Design review of a nanobody against a Flavobacteriales DUF493 domain-containing protein

The target is a DUF493 domain-containing protein from Flavobacteriales, possibly a single domain of it: MEEFEGLKVQLEQTDFPQVYFFKFIVPNKNDNVARVSALYSSDTQVQMKPSSSGKFISMSAKQVMLSADEIISIYKKASAIEGIISL

The starting nanobody, numbered sequentially rather than by an antibody scheme, is: QVQLQESGGGLVQAGGSLRLSCAASGRTLSDFIVAWFRQTPGKEREFVAAIAPGGGSTLYADSVKGRLTISRGNAKNTVSLQMNVLKPDDTAVYYCAALIFEDGDLYDYWGQGTQVTVSS

The predicted pose of the binder on its target:
């Protein structure tokens, strides 16, 4: 909870709407790709690459965001995925 | 290329403490995301904790929050996992992983693991 308040203050100093670049790393197991993809609108293109060992997947997306709160909401939903790393 | 070696595992009674260390050779860990995973027989590896490059943000699995602390050591090129108030359910092989992006590709390097056994 408190970990996002600093990010929110920083984001509120920027102009909206903006194209925000999300990058996540997830363990390569069960439904994680689908869970991360579900964070975005259906029209968002998600790029994914497995790690060199195949045990992780990096997932990148650009999406138009209307406010700092919307960006924070995506990070909060992402945090429910065990082992997810936000970049 | 980086090579990782875990140490500090062993047998400890419930409620006790251990400090695991992940030492790297070949490259410095400061630019890597470093994570700990654990695995019991018959189960998939489970995420435990991670620390961002440069000693930044930390992340913990819910099952270990408040009991385990990941940190970068003052000695160069290690990452530690301080494990307190250990429970029998913490018994597992613990693995260190180092992750880095290079040229848009994600590379991950793994140690061979160290056994932690928590007896009741």
């Amino acid at each position: 909870m408190e970990e996002f308040e600093g990010l929110k203050v920083q984001l509120e100093q920027t102009d909206f709407p903006q194209v925000y670049f999300f990058k996540f790393i997830v363990p390569n197991k069960n439904d994680n790709v689908a869970r991360v993809s579900a964070l975005y609108s259906s029209d968002t293109q998600v790029q994914m690459k497995p790690s060199s060992s195949g045990k992780f997947i990096s997932m990148s997306a650009k999406q138009v965001m209307l406010s700092a709160d919307e960006i924070i909401s995506i990070y909060k939903k992402a945090s429910a995925i065990e082992g997810i790393i936000s970049l | 290329q980086v090579q990782l070696q875990e140490s500090g595992g062993g047998l400890v009674q419930a409620g006790g403490s251990l400090r695991l260390s992940c030492a790297a050779s070949g490259r410095t860990l400061s630019d890597f995301i470093v994570a700990w995973f654990r695995q019991t027989p018959g189960k998939e590896r489970e995420f435990v904790a991670a620390i961002a490059p440069g000693g930044g943000s930390t992340l913990y699995a819910d099952s270990v929050k408040g009991r385990l602390t990941i940190s970068r050591g003052n000695a160069k090129n290690t990452v530690s996992l301080q494990m307190n108030v250990l429970k029998p359910d913490d018994t597992a092989v613990y693995y260190c992983a180092a992750l880095i992006f290079e040229d848009g590709d994600l590379y991950d390097y793994w140690g061979q693991g160290t056994q932690v056994t928590v007896s009741s």

Every structure and binding outcome described here is a computed prediction, not a measurement.

Design 1. The binder's Asp105, in CDR3, is swapped to Gly. In the starting nanobody, which is the first reference for comparison, this aspartate forms a salt bridge with the target's Lys49. Versus the reference, the Gly105 variant is predicted to be the weaker binder. The model cannot place it on the target with confidence, so there are no new contacts to read. Glycine removes the charge and makes the loop more flexible, and either could account for the loss.

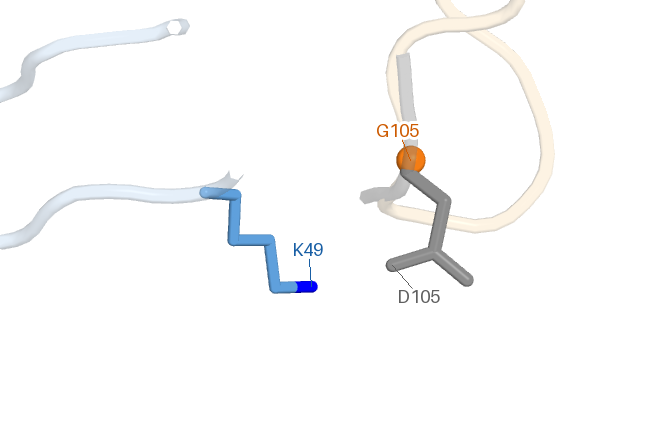
The binder's Asp105 to Gly swap beside the target's Lys49, with the old side chain in gray, the new one in orange and target residues in blue. The close-ups each come from a single predicted structure, whose polar contacts are dashed; the description keeps to bonds found in a majority of the models.

Design 2. Leu106 to Tyr changes the next CDR3 residue. The leucine rests against the target's Ile25 and Ser51, and its backbone hydrogen-bonds to the backbone of target Ser52. Tyr106 in the binder is expected to lower affinity for the target sharply. No reliable binding mode emerges. A plausible reading is that the site fits leucine closely, and that a long, flat ring with a polar tip cannot take its place without shifting the loop.

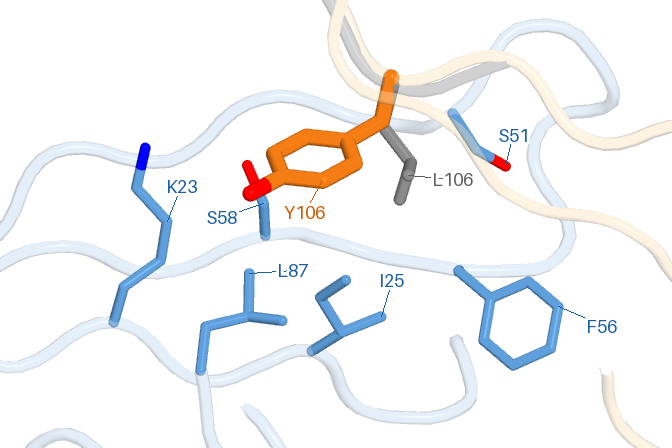
Leu106 to Tyr in the binder, among target residues Lys23, Ile25, Ser51, Phe56, Ser58 and Leu87.

Design 3. Leu106 to Ser puts a small polar side chain at the same position, where the reference meets target Ile25, Ser51 and Ser52. The predicted grip of the Ser106 variant on the target loosens greatly. Its placement is again uncertain. Serine is probably too short and too polar to cover Ile25. With both a larger and a smaller residue faring badly, the position seems to need leucine's particular nonpolar shape.

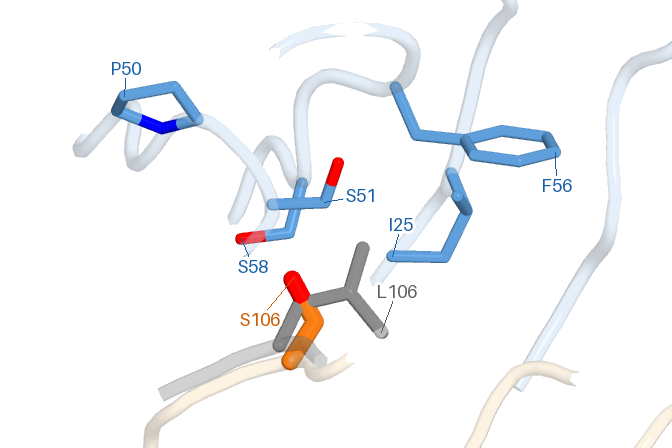
Leu106 to Ser in the binder, with target Ile25, Pro50, Ser51, Phe56 and Ser58.

Design 4. Gly104 to Asp adds an acidic side chain to CDR3, at a point where the glycine only grazes the target's Lys49. Predicted binding to the target improves after this swap. Asp104 forms a salt bridge with a different target lysine, Lys23. The likely benefit is that a position contributing almost nothing now offers a negative charge to a patch with two positive ones. This design becomes the reference, and Asp104 is carried forward.

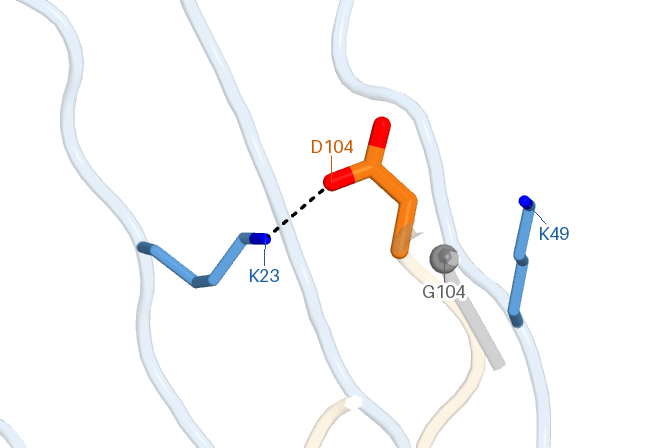
Gly104 to Asp in the binder, with the target's Lys23 and Lys49.

Design 5. Leu99 to Gly removes a side chain near the start of CDR3 that lies against the ring of the target's Phe56. For the Gly99 variant, the computed strength of binding shrinks drastically. The prediction settles on no dependable complex. Losing the leucine presumably leaves part of Phe56 uncovered, and glycine may also slacken the base of the loop that supplies most of the interface.

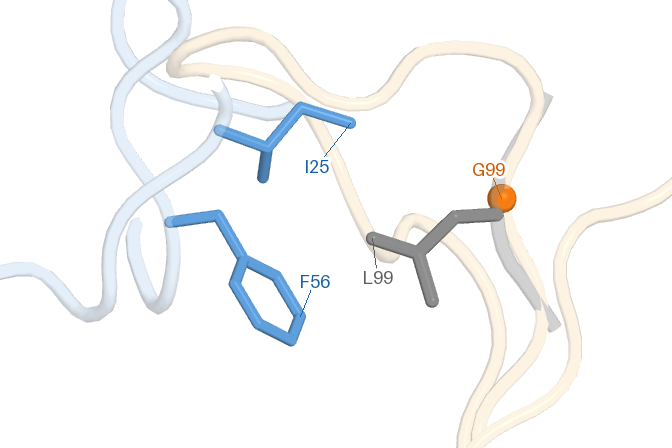
Leu99 to Gly in the binder, with the variant superimposed on the earlier design's pose and target Ile25 and Phe56 drawn.

Design 6. Asp105 to Gln replaces the salt-bridge partner of target Lys49 with a longer, neutral amide. The Gln105 variant is predicted to show weaker binding than the reference. The glutamine hydrogen-bonds to the backbone of target Pro50, and the backbone of the binder's Asp104 picks up a hydrogen bond to Lys49. These bonds apparently do not make up for the short-range charge pairing that the aspartate provides.

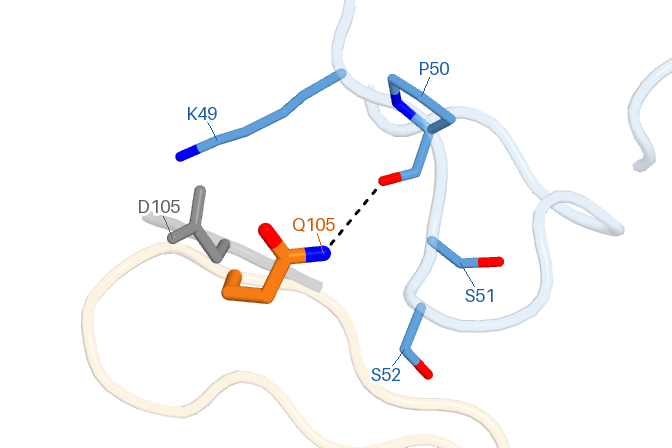
Asp105 to Gln in the binder, near target Lys49, Pro50, Ser51 and Ser52.

Design 7. Ile51 to Val shortens a side chain in the binder's CDR2 that has no consistent contact with the target. Versus the reference, the Val51 variant is modelled as an about equally good binder. Valine makes no lasting contact either. Both residues are nonpolar and branched next to the backbone, so the swap likely preserves the local structure. The reference keeps Ile51.

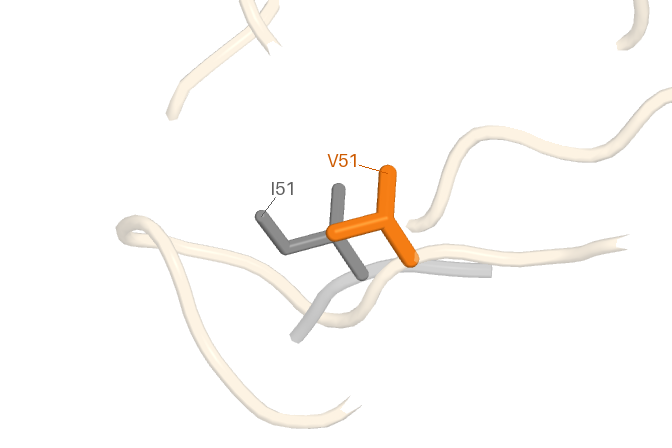
Ile51 to Val in the binder, with no target residue near enough to be drawn.

Design 8. Leu99 to Pro places a ring at the CDR3 position that leans on target Phe56. Pro99 in the binder is expected to cut affinity for the target severely. How this variant would sit on the target is left unresolved. Proline is nonpolar but lacks leucine's reach. It also restricts the backbone and removes its amide hydrogen, which could distort the start of the loop.

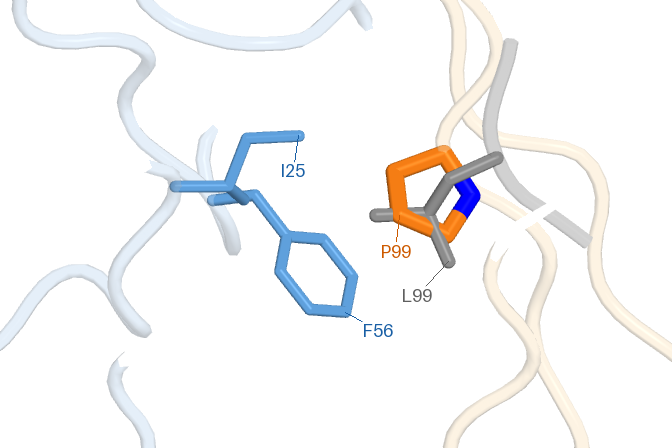
Leu99 to Pro in the binder, beside target Ile25 and Phe56.

Design 9. Tyr107 to Met exchanges an aromatic CDR3 residue, which touches the target's Ser52, for a flexible nonpolar one. The modelled grip of the Met107 variant on the target neither tightens nor loosens appreciably. Methionine lies against Ser52 as tyrosine does, which suggests that this contact needs neither the ring nor its hydroxyl. Tyr107 stays in the reference.

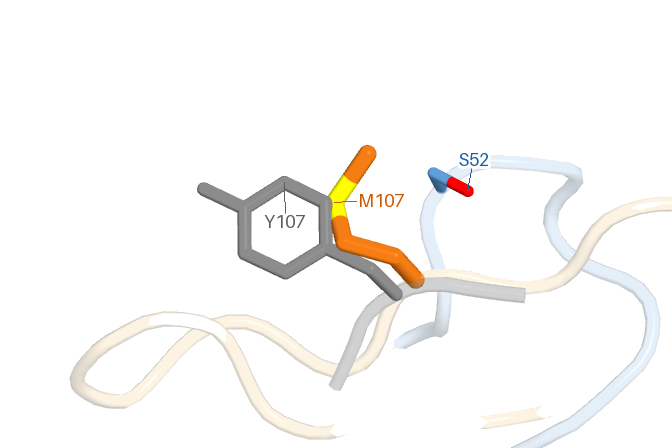
Tyr107 to Met in the binder, next to the target's Ser52.

Design 10. Asp105 to Glu keeps the negative charge that pairs with target Lys49 and lengthens the side chain by one carbon. Predicted binding to the target is reduced after this swap. Glu105 still forms the salt bridge. Elsewhere in the binder, Asp104 gains both a salt bridge and a backbone hydrogen bond to Lys49, and Asp108 gains a contact with target Ser51. These contacts do not explain the decline. Since Gly, Gln and Glu all fall short, aspartate's compact geometry may matter along with its charge.

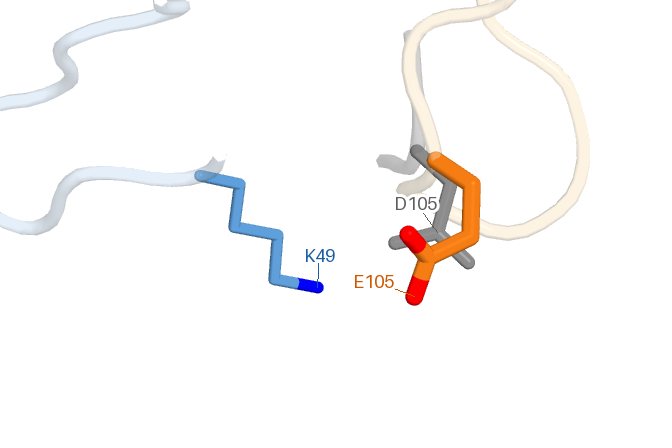
Asp105 to Glu in the binder, with the target's Lys49.

Design 11. Tyr107 to Glu puts a charge where the tyrosine rests on target Ser52. For the Glu107 variant, the predicted strength of binding drops. The glutamate hydrogen-bonds to Ser52 instead of lying against it, and the binder's Asp108 adds a contact with target Ser51. Given that methionine is tolerated, the position may prefer a large uncharged side chain. A carboxylate is costly to pull out of water, and here it joins an already acidic loop without finding a positive partner.

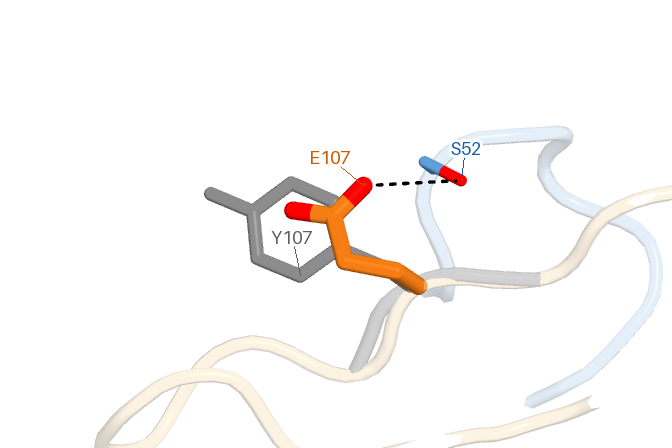
Tyr107 to Glu in the binder, next to the target's Ser52.

Design 12. Leu99 to Ala trims the side chain that meets target Phe56 to a methyl group. The Ala99 variant is expected to bind more weakly than the reference. Alanine keeps no regular contact with the target. Contacts appear elsewhere, from binder Leu59 to target Gly83, from the backbone of binder Asp62 to target Glu82, and from binder Asp108 to target Ser51, but they seem not to replace the cover on Phe56. The loss is milder than with glycine or proline, perhaps because alanine disturbs the backbone less.

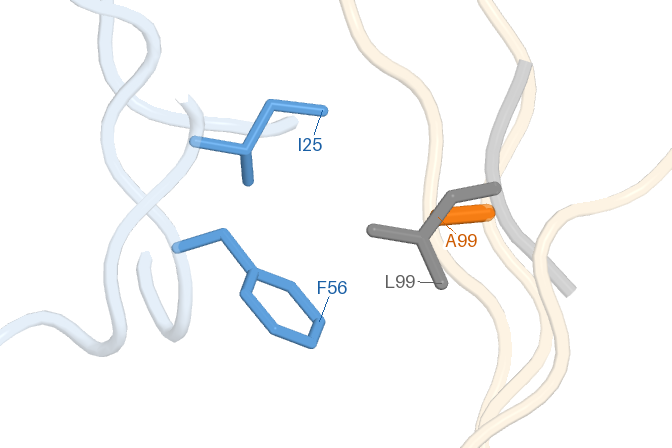
Leu99 to Ala in the binder, beside target Ile25 and Phe56.

Design 13. Leu99 to Thr sets a short, branched side chain with a hydroxyl where the leucine touches target Phe56. Versus the reference, the Thr99 variant is predicted to be a much weaker binder. The model offers no trustworthy arrangement of the two proteins. Threonine is larger than alanine yet fares worse, so size alone is not the explanation. It probably lacks the reach to cover Phe56 while also bringing a polar group into a nonpolar spot.

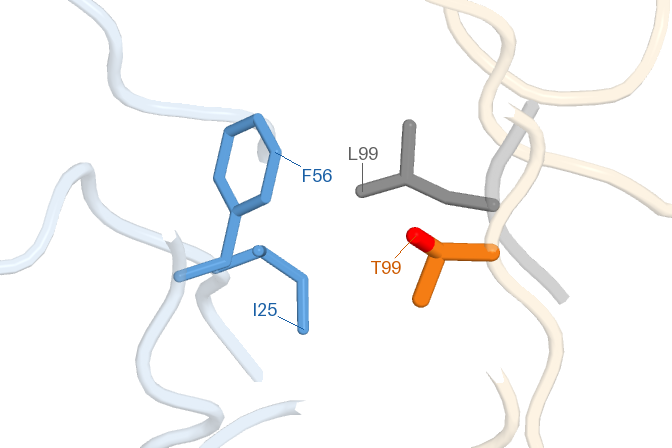
Leu99 to Thr in the binder, beside target Ile25 and Phe56.

Design 14. Phe101 to Arg replaces a CDR3 ring that sits against the target's Lys23, Ile25 and Ser58. Arg101 in the binder is expected to leave affinity for the target largely intact. Arginine keeps the contact with Ile25, gives up those with Lys23 and Ser58, and hydrogen-bonds to the backbone of Leu87, the target's last residue. Its long stem probably stands in for part of the ring, with the polar tip offsetting what is lost. The reference retains Phe101.

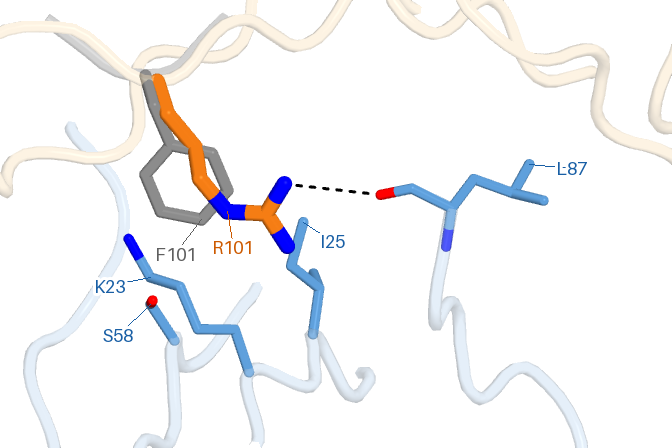
Phe101 to Arg in the binder, among target Lys23, Ile25, Ser58 and Leu87.

Design 15. Ala52 to Leu enlarges a residue in the binder's CDR2 whose methyl group touches the target's Leu87. The predicted grip of the Leu52 variant on the target tightens greatly. The leucine rests on target Ile85 instead, which the binder's Ile33 in CDR1 also contacts, and the backbone of binder Asp62 gains a hydrogen bond to target Glu82. The gain most likely comes from burying more of the target's nonpolar tail, since the Asp62 bond also appears in the less favorable design 12. This design becomes the reference, carrying both Leu52 and Asp104.

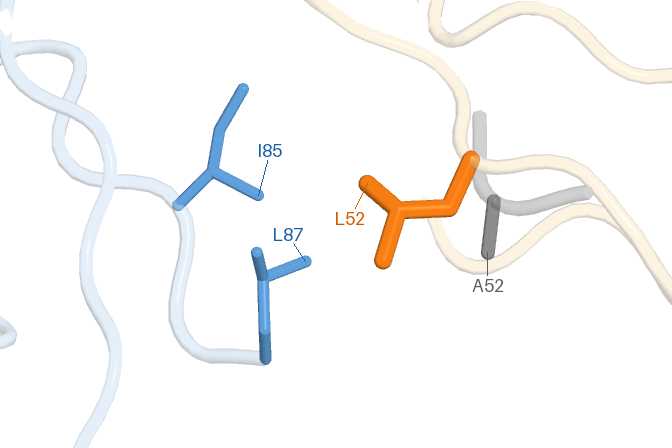
Ala52 to Leu in the binder, with the target's Ile85 and Leu87.

Design 16. Leu106 to Gln introduces a polar side chain of similar bulk where the leucine meets target Ile25 and Ser51 and pairs its backbone with Ser52. Predicted binding to the target is greatly reduced after this swap. Gln106 keeps the backbone bond, touches target Lys49, Ser51 and Ser58, and hydrogen-bonds to Ser58, but it leaves Ile25. The binder's Phe101 loses its contact with Ser58, while binder Phe47 and Asp108 gain contacts with target Glu82 and Ser51, respectively. Taken with the Tyr and Ser results, this suggests that a well-fitted nonpolar contact with Ile25 is worth more than added polar bonds.

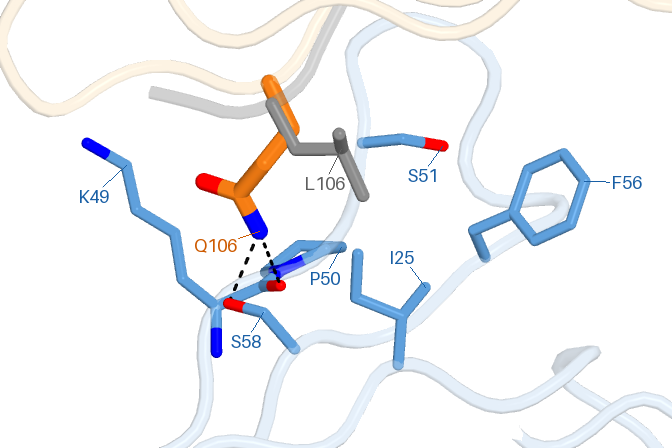
Leu106 to Gln in the binder, among target Ile25, Lys49, Pro50, Ser51, Phe56 and Ser58.

Design 17. Asp108 to Tyr changes a residue near the end of CDR3. The aspartate hydrogen-bonds to the target's Ser51, Ser52 and Ser53, in a network that includes backbone groups on both sides, and it also lies against Ser53 and Phe56. For the Tyr108 variant, the computed strength of binding falls steeply. No convincing docked position is found. A compact carboxylate can accept several hydrogen bonds from a serine-rich loop at once, whereas tyrosine probably cannot and may be too bulky for the space.

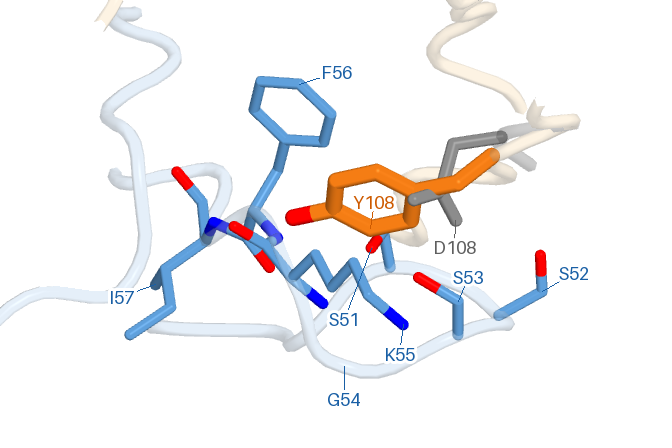
Asp108 to Tyr in the binder, with the variant overlaid on the earlier design's pose and the target's Ser51 through Ile57 drawn.

The best design overall is design 15, which combines Gly104 to Asp with Ala52 to Leu. It is predicted to bind far better than the starting nanobody, with a confidently modelled interface. Its sequence is: QVQLQESGGGLVQAGGSLRLSCAASGRTLSDFIVAWFRQTPGKEREFVAAILPGGGSTLYADSVKGRLTISRGNAKNTVSLQMNVLKPDDTAVYYCAALIFEDDDLYDYWGQGTQVTVSS

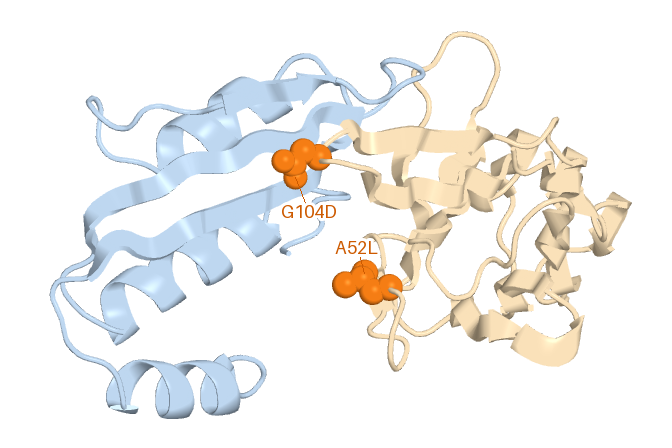
The whole final complex, with the target in pale blue, the binder in pale orange and the side chains that differ from the start as orange spheres.

The predictions favor a binder that covers the target's nonpolar residues with well-fitted side chains. That means leucine at binder position 99 against target Phe56, leucine at 106 against Ile25, and leucine rather than alanine at 52 against Ile85. In the final model, the binder's Phe37 and Trp110 also meet Phe56, Ile33 shares Ile85, and Phe47 rests on target Gly83, though none of these four is varied here.

For the polar contacts, the predictions favor aspartate at binder position 108 for the target's Ser51 to Ser53 loop, and aspartate specifically at 105 for target Lys49. Aspartate is also preferred to glycine at 104, although its salt bridge with target Lys23 is not among the final model's contacts, so that explanation remains tentative. There is some latitude elsewhere in the binder, with Arg tolerated at 101, Met at 107 and Val at 51.

The predictions argue against shorter or polar residues at binder position 99, any of the tested replacements at 105 and 106, an acid at 107 and a bulky ring at 108. They also caution against trading a close nonpolar fit for extra hydrogen bonds, which does not pay at either 106 or 107.